The target is the formylmethanofuran dehydrogenase subunit E domain-containing protein from Candidatus Bathyarchaeota archaeon.

Target sequence: MRFQPKINSELMKTIKTAEDLHGHLGPFLVMGVRMGLLGLKKLKTKKGDEKLSVTVSLKYSTPISCVLDGIQTSTKCTFGNKKLKLKKLNNPSKISAKFSLNNKKWVEISINPSFLKRLKEKLFGEKFSKDMRKLAYLVASIPEKEIFIVKQNVPNL

Starting binder sequence, the first current lead: SEEERKIAIFRSYLKSPEGIKKLEEKVKAREFTKEDLELIWNVVAPALLKLFKSGKDNDDIMELLDDVLEAVNEALEEIEREERRRRRR

Predicted starting complex, target first:
Amino acid sequence: MRFQPKINSELMKTIKTAEDLHGHLGPFLVMGVRMGLLGLKKLKTKKGDEKLSVTVSLKYSTPISCVLDGIQTSTKCTFGNKKLKLKKLNNPSKISAKFSLNNKKWVEISINPSFLKRLKEKLFGEKFSKDMRKLAYLVASIPEKEIFIVKQNVPNL
Amino acid sequence: SEEERKIAIFRSYLKSPEGIKKLEEKVKAREFTKEDLELIWNVVAPALLKLFKSGKDNDDIMELLDDVLEAVNEALEEIEREERRRRRR
């Protein structure tokens, strides 16, 4: 069976909500939305689950920190409700989020280092405009295996 | 099949920067059905990914393809809003 990309209505609606909160659209915002949605999928839960929490590890500077608003939007884990925590890193090449459900099940989603390196090279090269919107739809449409590395625990017995 | 013919047409737009910009313009002008917009997405998104992975200097073409995907999404959102209005009446 051949897998072809299909536009994902839930994803696009969540991206729109994230853009409304964040104030602009960009590839790191979309990255955060997708990380959160994948976390929910792997934990088999829904946004706003009161047992859900997340710890995000990244360099706290724009545009990388825009991932945080994406994750907050897709999961409803926020700084304000204390279900989102940030681990500040010095290395801009490391972006990950660990999603936990009731401290028993967890999944850690990391950005593929090769993908992130190439994305940065394209975004910060001389040929792209300085528009923060660039390549947001690339990030929206790229297959999960190209962008994410998933690590999760074995179910408790 | 008609779907295969449409895919070939949409791919033909991607052969030049001018064609890509024309496709974006037609999407913004609401010239396509919901079904056609979904086919355009399925043609353009893999093309953008292929260029991204190639490592070649193709940043301007990638920008144009990304703009088409944005336009497709906006057109689909508008069609959905119109469908919701009709159902509420």

The structures are computed, and so is every rise, fall or lack of change reported here; none of it is measured.

Trial 1 makes two replacements in helix 3 of the binder, Ala45→Tyr + Pro46→Ile. Ala45 lightly touches the target's Pro5 and Ser141, and Pro46 packs against Pro5. The pair is predicted to be strongly deleterious, so the starting design remains the current lead. The model finds no reliable placement for the variant, so contacts cannot explain the fall. One possibility is that Tyr is too large for a place where Ala sits close to the target.

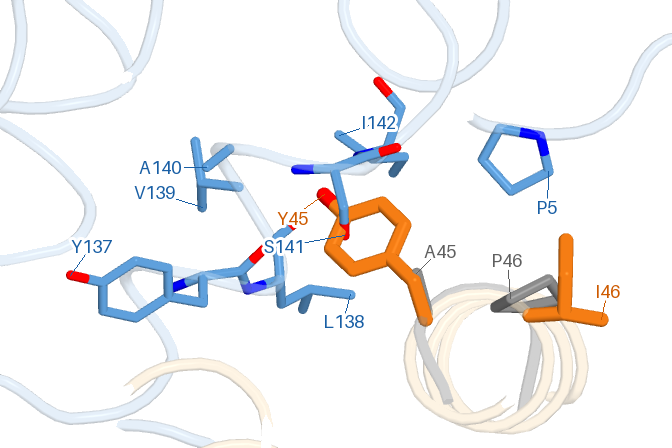
Ala45→Tyr and Pro46→Ile, with the old side chains in gray, the new ones in orange and target residues including Pro5, Ser141 and Ile142 in blue. Throughout, dashed lines are the polar contacts of just the one model drawn; only those that persist from model to model count as bonds in the text.

Trial 2 combines Pro46→Ala + Leu49→Asp in helix 3 with Glu80→Arg in helix 4. Pro46 again starts on the target's Pro5, Leu49 packs on Ile142 and Pro143, and Glu80 lies lightly against Ser9 and Lys13. Predicted affinity falls, and the current lead is unchanged. Ala46 has no lasting contact, Asp49 keeps only Ile142, and Arg80 just grazes Ser9. Asp49 also brings a negative charge close to the target's Glu146, a likely penalty, though the trial does not separate the three replacements.

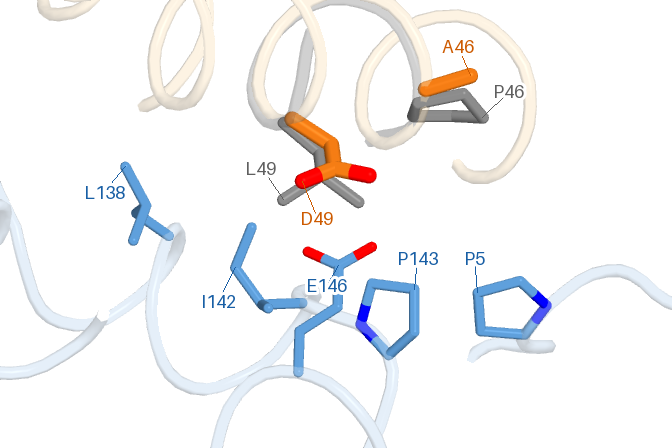
Pro46→Ala and Leu49→Asp beside the target's Pro5, Ile142, Pro143 and Glu146.

Trial 3 tests Asn42→Val + Asp57→Glu + Asp66→Tyr. Asn42, in helix 3, lightly touches the target's Pro5, Lys6 and Ile7. Asp57, in a loop, forms a salt bridge with Lys127. Asp66, in helix 4, uses its side chain to hydrogen-bond to the backbone of Leu135, Tyr137 and Leu138. By the model, this variant is much less likely to bind, and it is not carried forward. Val42 loses steady contact, Glu57 only skims Lys127, and Tyr66 packs on Phe128 and Lys134 instead. Losing the hydrogen bonds of Asp66 probably contributes, but the other changes may too.

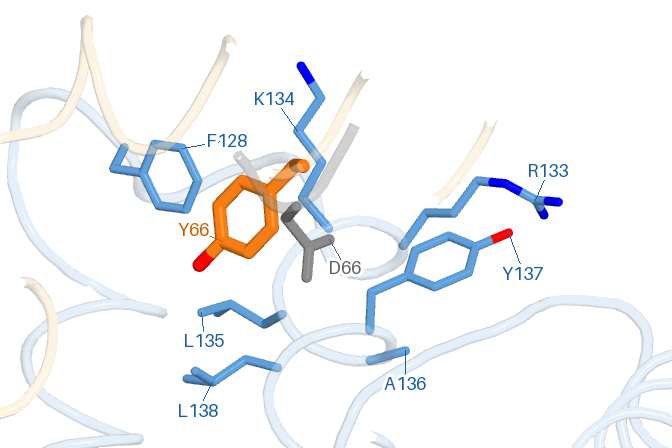
Asp66→Tyr among the target's Phe128, Lys134, Leu135, Tyr137 and Leu138.

Trial 4 returns to position 66 with Met62→Ala + Asp66→Glu, both in helix 4. Met62 packs on the target's Lys122 and Leu135, while Asp66 has the backbone hydrogen bonds just described. The variant is expected to be a weaker binder, so the starting design stays in place. Ala62 makes only slight contact with Lys130. Glu66 gains a salt bridge with Lys130 and packs on Lys134, but gives up the hydrogen bonds to the target backbone. The new charge pairing apparently does not make up for what the two replacements lose together.

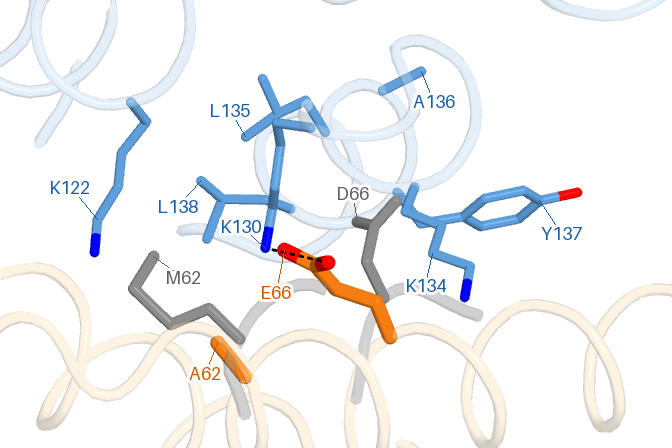
Met62→Ala and Asp66→Glu near the target's Lys122, Lys130, Lys134 and Leu135.

Trial 5 changes two more helix 4 positions, Glu63→Leu + Asn73→Phe. Glu63 packs on the target's Phe128 and Lys134, and its side chain hydrogen-bonds to the backbone of Ser129. Asn73 packs on Met12 and Tyr137. The pair is predicted to be beneficial, and both replacements enter the current lead. Leu63 packs on Lys127, Phe128 and Lys134. Phe73 keeps Met12 and Tyr137 and adds Ile7, Ile15 and Lys16, while the binder's neighboring Glu74 gains a salt bridge with Lys16. A large aromatic side chain plausibly suits this mostly nonpolar patch better than a small polar one, though Leu63 may share the credit.

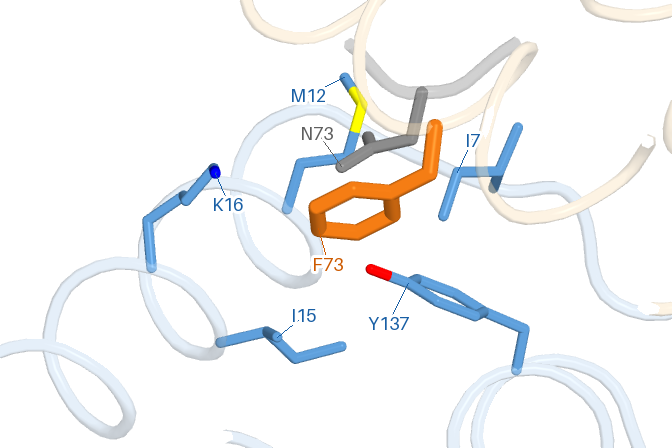
Asn73→Phe against the target's Ile7, Met12, Ile15, Lys16 and Tyr137.

Trial 6 places Trp41→Thr + Phe52→Glu + Met62→Tyr on this new lead. In helix 3, Trp41 packs on the target's Ile7, Ala140 and Ser141, and Phe52 on Phe115, Arg118, Leu119, Lys122 and Leu138. Met62, in helix 4, packs on Lys122 and Phe128. Predicted affinity falls sharply, and the lead from trial 5 stands. No trustworthy pose emerges, so the new contacts are unknown. Removing two large aromatic side chains from nonpolar surroundings is a likely cause, but the trial cannot say which replacement matters most.

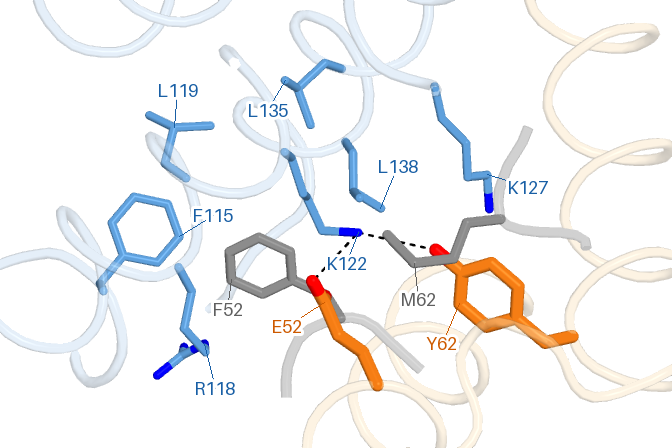
Phe52→Glu and Met62→Tyr near the target's Phe115, Arg118, Leu119 and Lys122.

Trial 7 keeps position 52 nonpolar with Phe52→Ile and adds Glu74→Asp in helix 4. Phe52 has the broad contacts listed above, and Glu74 forms a salt bridge with the target's Lys16. The model puts this variant far below the current lead, which is kept. The binder settles in a different pose, where Ile52 packs only on Tyr137 and Leu138 and Asp74 has no steady partner. Ile is smaller than Phe and not aromatic, which may leave this area poorly filled, while the shorter Asp may fail to reach Lys16.

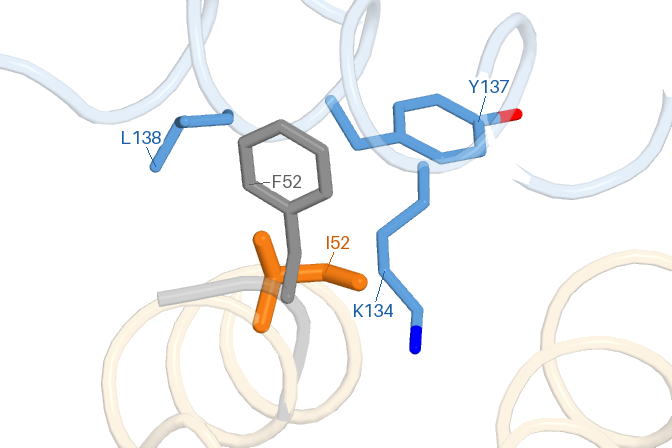
Phe52→Ile with the target's Lys134, Tyr137 and Leu138, the old binder being laid onto the new pose.

Trial 8 alters helix 4 at three places, Met62→Val + Phe73→Ile + Glu80→Ser. Met62 packs on the target's Lys122 and Phe128, and Phe73 on Ile7, Met12, Ile15, Lys16 and Tyr137. Glu80 hydrogen-bonds to Ser9 and also packs on Met12. The combination is predicted to be highly deleterious and is dropped. With no dependable pose, the contacts leave the result unexplained. All three new side chains are smaller, so lost contact area is a reasonable suspicion.

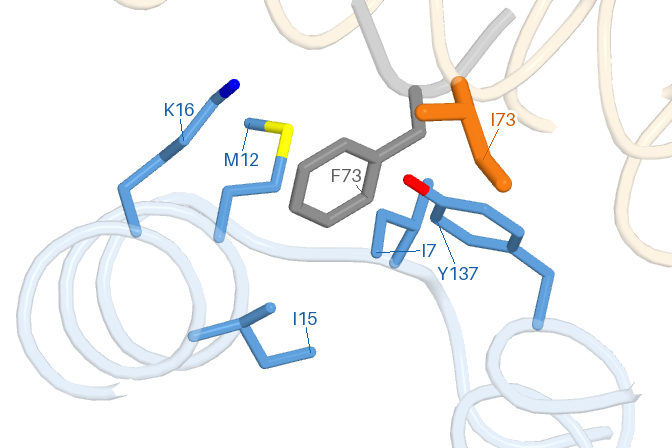
Phe73→Ile beside the target's Ile7, Met12, Ile15, Lys16 and Tyr137.

Trial 9 makes two modest replacements in helix 4, Glu70→Gln + Leu76→Ile. Glu70 forms a salt bridge with the target's Arg133 and packs on Tyr137; Leu76 packs on Ile7 and Met12. The result is expected to be a weaker binder, and the current lead holds. Gln70 still packs on Tyr137 but, having no charge, loses the salt bridge. Ile76 keeps both of its contacts. The lost charge pairing is therefore the more visible candidate, though the binder's Glu74 also loses its salt bridge with Lys16.

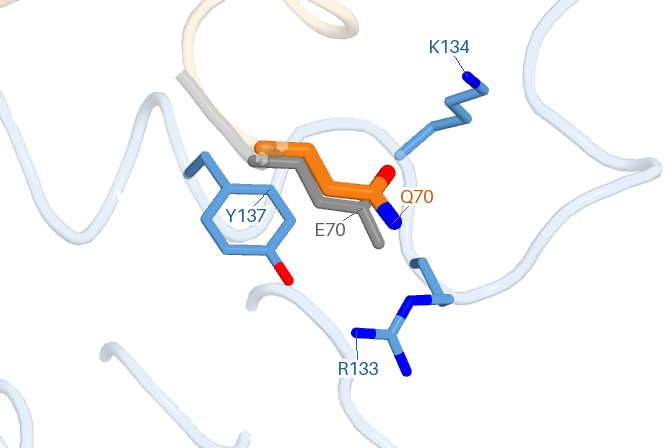
Glu70→Gln facing the target's Arg133, Lys134 and Tyr137.

Trial 10 brings Asp59→Ile + Asp66→Leu + Leu76→Gly, all in helix 4. Asp59 forms a salt bridge with the target's Lys122. Asp66, in the current lead, only lightly touches a stretch from Lys134 to Leu138, and Leu76 packs on Ile7 and Met12. Predicted affinity drops, and none of the three is retained. Ile59 still packs on Lys127 and Phe128 but cannot form the salt bridge. Leu66 gains packing on Phe128, Lys134, Tyr137 and Leu138, whereas Gly76 hardly meets Met12. The losses at 59 and 76 may outweigh the added contact at 66.

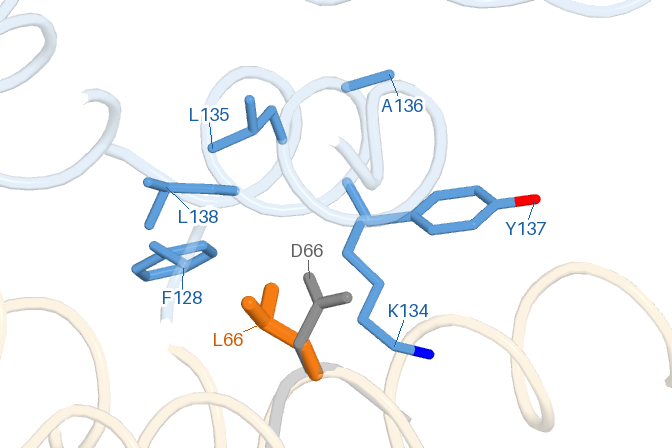
Asp66→Leu near the target's Phe128, Lys134, Tyr137 and Leu138.

Trial 11 exchanges three helix 3 side chains, Trp41→Phe + Leu49→Tyr + Phe52→Tyr. Trp41 packs on the target's Ile7, Ala140 and Ser141, Leu49 on Leu138, Ile142 and Pro143, and Phe52 on Phe115, Arg118, Leu119, Lys122 and Leu138. The variant is much less likely to bind, by the model, so the lead does not change. Phe41 shifts toward Pro5, and Tyr49 gains a hydrogen bond with Glu146. Tyr52 hydrogen-bonds to the backbone of Phe115 and Leu119 but no longer packs on Lys122. The added polar hydroxyl groups may suit these largely nonpolar places poorly, yet the contacts alone do not account for so large a fall.

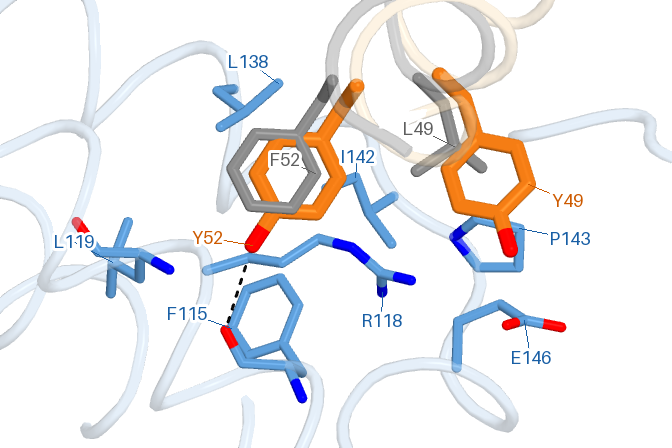
Leu49→Tyr and Phe52→Tyr with the target's Phe115, Arg118, Leu119, Ile142 and Glu146.

Trial 12 joins Leu48→Gly in helix 3 to Asp66→Ala + Glu77→Met in helix 4. Leu48 packs on the target's Leu138, Asp66 makes its light contacts from Lys134 to Leu138, and Glu77 packs on Met12 and Lys16. This variant is expected to be a stronger binder, and all three replacements join the current lead. Gly48 barely meets Leu138, Ala66 packs on Lys134, and Met77 retains both contacts. Elsewhere, Phe52 now also packs on Ile142, and the backbones of the binder's Lys53 and Ser54 hydrogen-bond to Arg118. The smaller side chains at 48 and 66 may let the helices settle more favorably, but nothing here isolates either one.

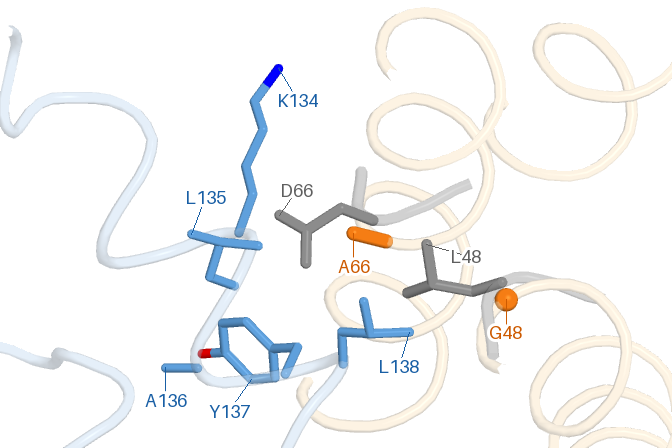
Leu48→Gly and Asp66→Ala near the target's Lys134, Tyr137 and Leu138.

Trial 13 applies Pro46→Glu + Phe52→Trp in helix 3 and Met77→Glu in helix 4. Pro46 has no steady contact in the current lead. Phe52 packs on the target's Phe115, Arg118, Leu119, Lys122, Leu138 and Ile142, and Met77 on Met12 and Lys16. The model predicts a neutral effect, and the lead is left as it is. Glu46 remains without a partner, Trp52 exchanges Leu138 for Leu135 while keeping its other contacts, and Glu77 packs on Lys16. Trp is also large and aromatic, which may be why it can stand in for Phe.

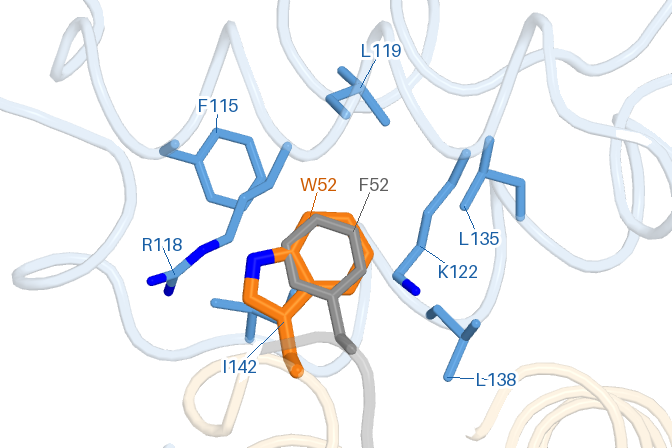
Phe52→Trp among the target's Phe115, Arg118, Leu119, Lys122 and Leu135.

Trial 14 pairs Phe52→Trp with Lys56→Glu in a loop and Arg84→Lys in helix 4. Phe52 begins with the same contacts as in trial 13. Lys56 lightly touches the target's Glu121, Lys122 and Gly125, and Arg84 sits near Lys13, positive beside positive. Predicted affinity stays essentially level, so there is no new lead. Trp52 again takes up Leu135 in place of Leu138, Glu56 has no steady contact, and Lys84 keeps the same unfavorable charge pairing. Position 56 had little contact to lose, which fits the flat result.

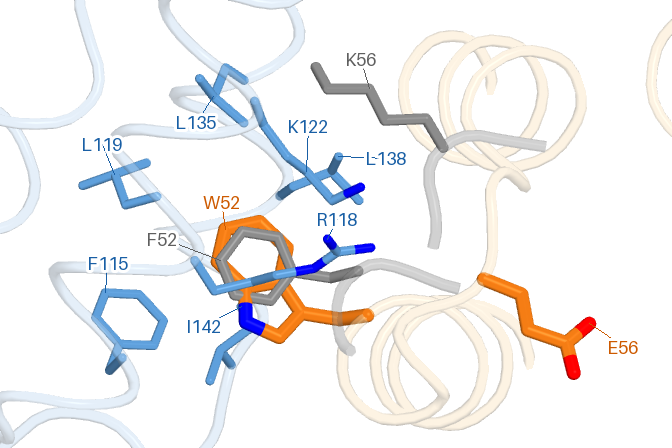
Phe52→Trp and Lys56→Glu, with the target's Arg118, Leu119, Lys122 and Leu135 among the residues drawn.

Trial 15 leaves Phe52 alone and makes Glu38→Leu + Met77→Glu + Arg84→Lys. Glu38, in helix 3, packs on the target's Phe3. In helix 4, Met77 packs on Met12 and Lys16, and Arg84 lies near Lys13. No meaningful change is predicted, and the current lead remains. Leu38 only brushes Ile7, Glu77 holds on to Lys16, and Lys84 is still close to Lys13. Exchanging one positive charge for another at 84 would be expected to matter little.

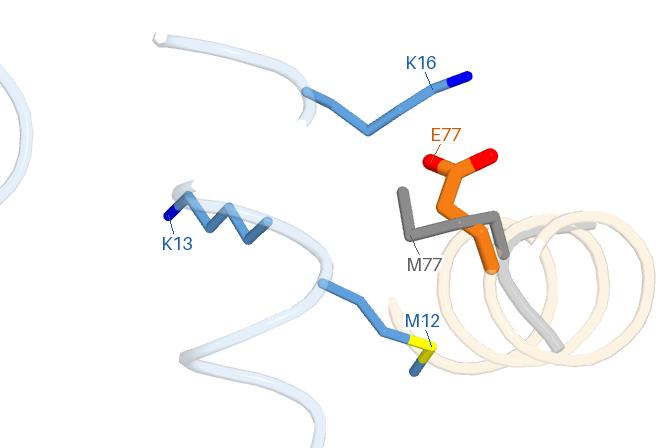
Met77→Glu facing the target's Met12, Lys13 and Lys16.

Trial 16 narrows the set to Phe52→Trp + Met77→Glu. Phe52 spans the target's nonpolar and basic residues from Phe115 to Ile142, and Met77 packs on Met12 and Lys16. The variant is predicted to be on a par with the current lead and does not replace it. Trp52 once more gains Leu135 and loses Leu138, with its backbone hydrogen-bonding to Arg118, while Glu77 keeps both contacts. Both exchanges seem to preserve enough of the original packing to be tolerated together.

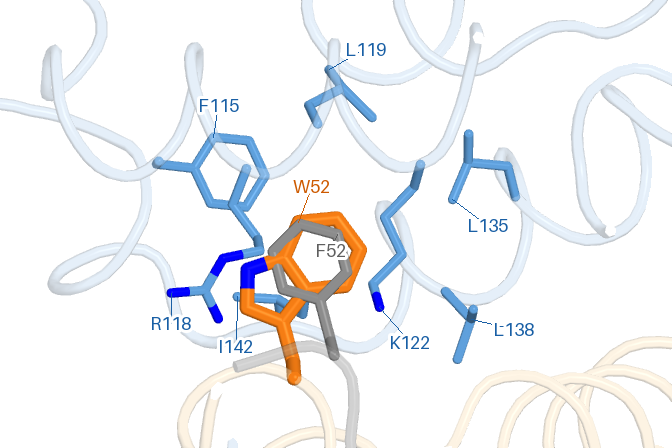
Phe52→Trp beside the target's Phe115, Arg118, Leu119, Lys122 and Leu135.

The overall best is therefore the design from trial 12, which carries Leu48→Gly + Glu63→Leu + Asp66→Ala + Asn73→Phe + Glu77→Met. It is predicted to bind far more strongly than the starting design.

Final binder sequence: SEEERKIAIFRSYLKSPEGIKKLEEKVKAREFTKEDLELIWNVVAPAGLKLFKSGKDNDDIMLLLADVLEAVFEALMEIEREERRRRRR

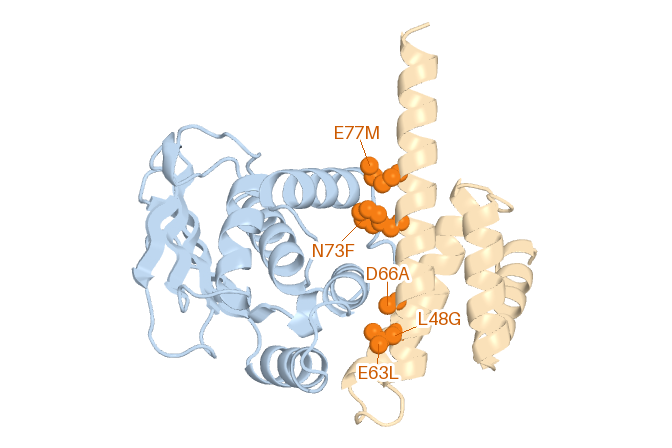
The whole final complex, with the target in pale blue, the binder in pale orange and the side chains that differ from the start as orange spheres.

For this target, the predictions favor a binder with two well-filled nonpolar contact areas, framed by acidic side chains. At binder position 52, a large aromatic side chain is favored against the target's Phe115, Leu119 and Ile142. Phe and Trp perform alike, while Glu, Ile and Tyr appear only in variants that fall sharply. At 73, Phe is favored against Ile7, Met12, Ile15 and Tyr137; Ile there belongs to a failed combination. Trp41, Leu49, Met62 and Leu76 are also best kept, since every variant that replaces one of them loses ground, though always alongside other changes.

Acidic side chains suit the target's basic residues: Asp59 for Lys122, Glu70 for Arg133, Glu74 for Lys16 and Glu80 for Lys13. Replacing any of them accompanies a loss, again never in isolation. Position 66 seems to prefer something small, with Ala in the best design and Tyr, Glu and Leu in weaker ones. Gly48 arrives with Ala66, so their shares remain unknown. Met77 looks optional, because Glu returns there without a predicted cost. Positions 38, 56 and 84 also tolerate the replacements tried. What to avoid is bulk at position 45, a negative charge at 49 near Glu146, and the loss of broad aromatic contact at 52 or 73.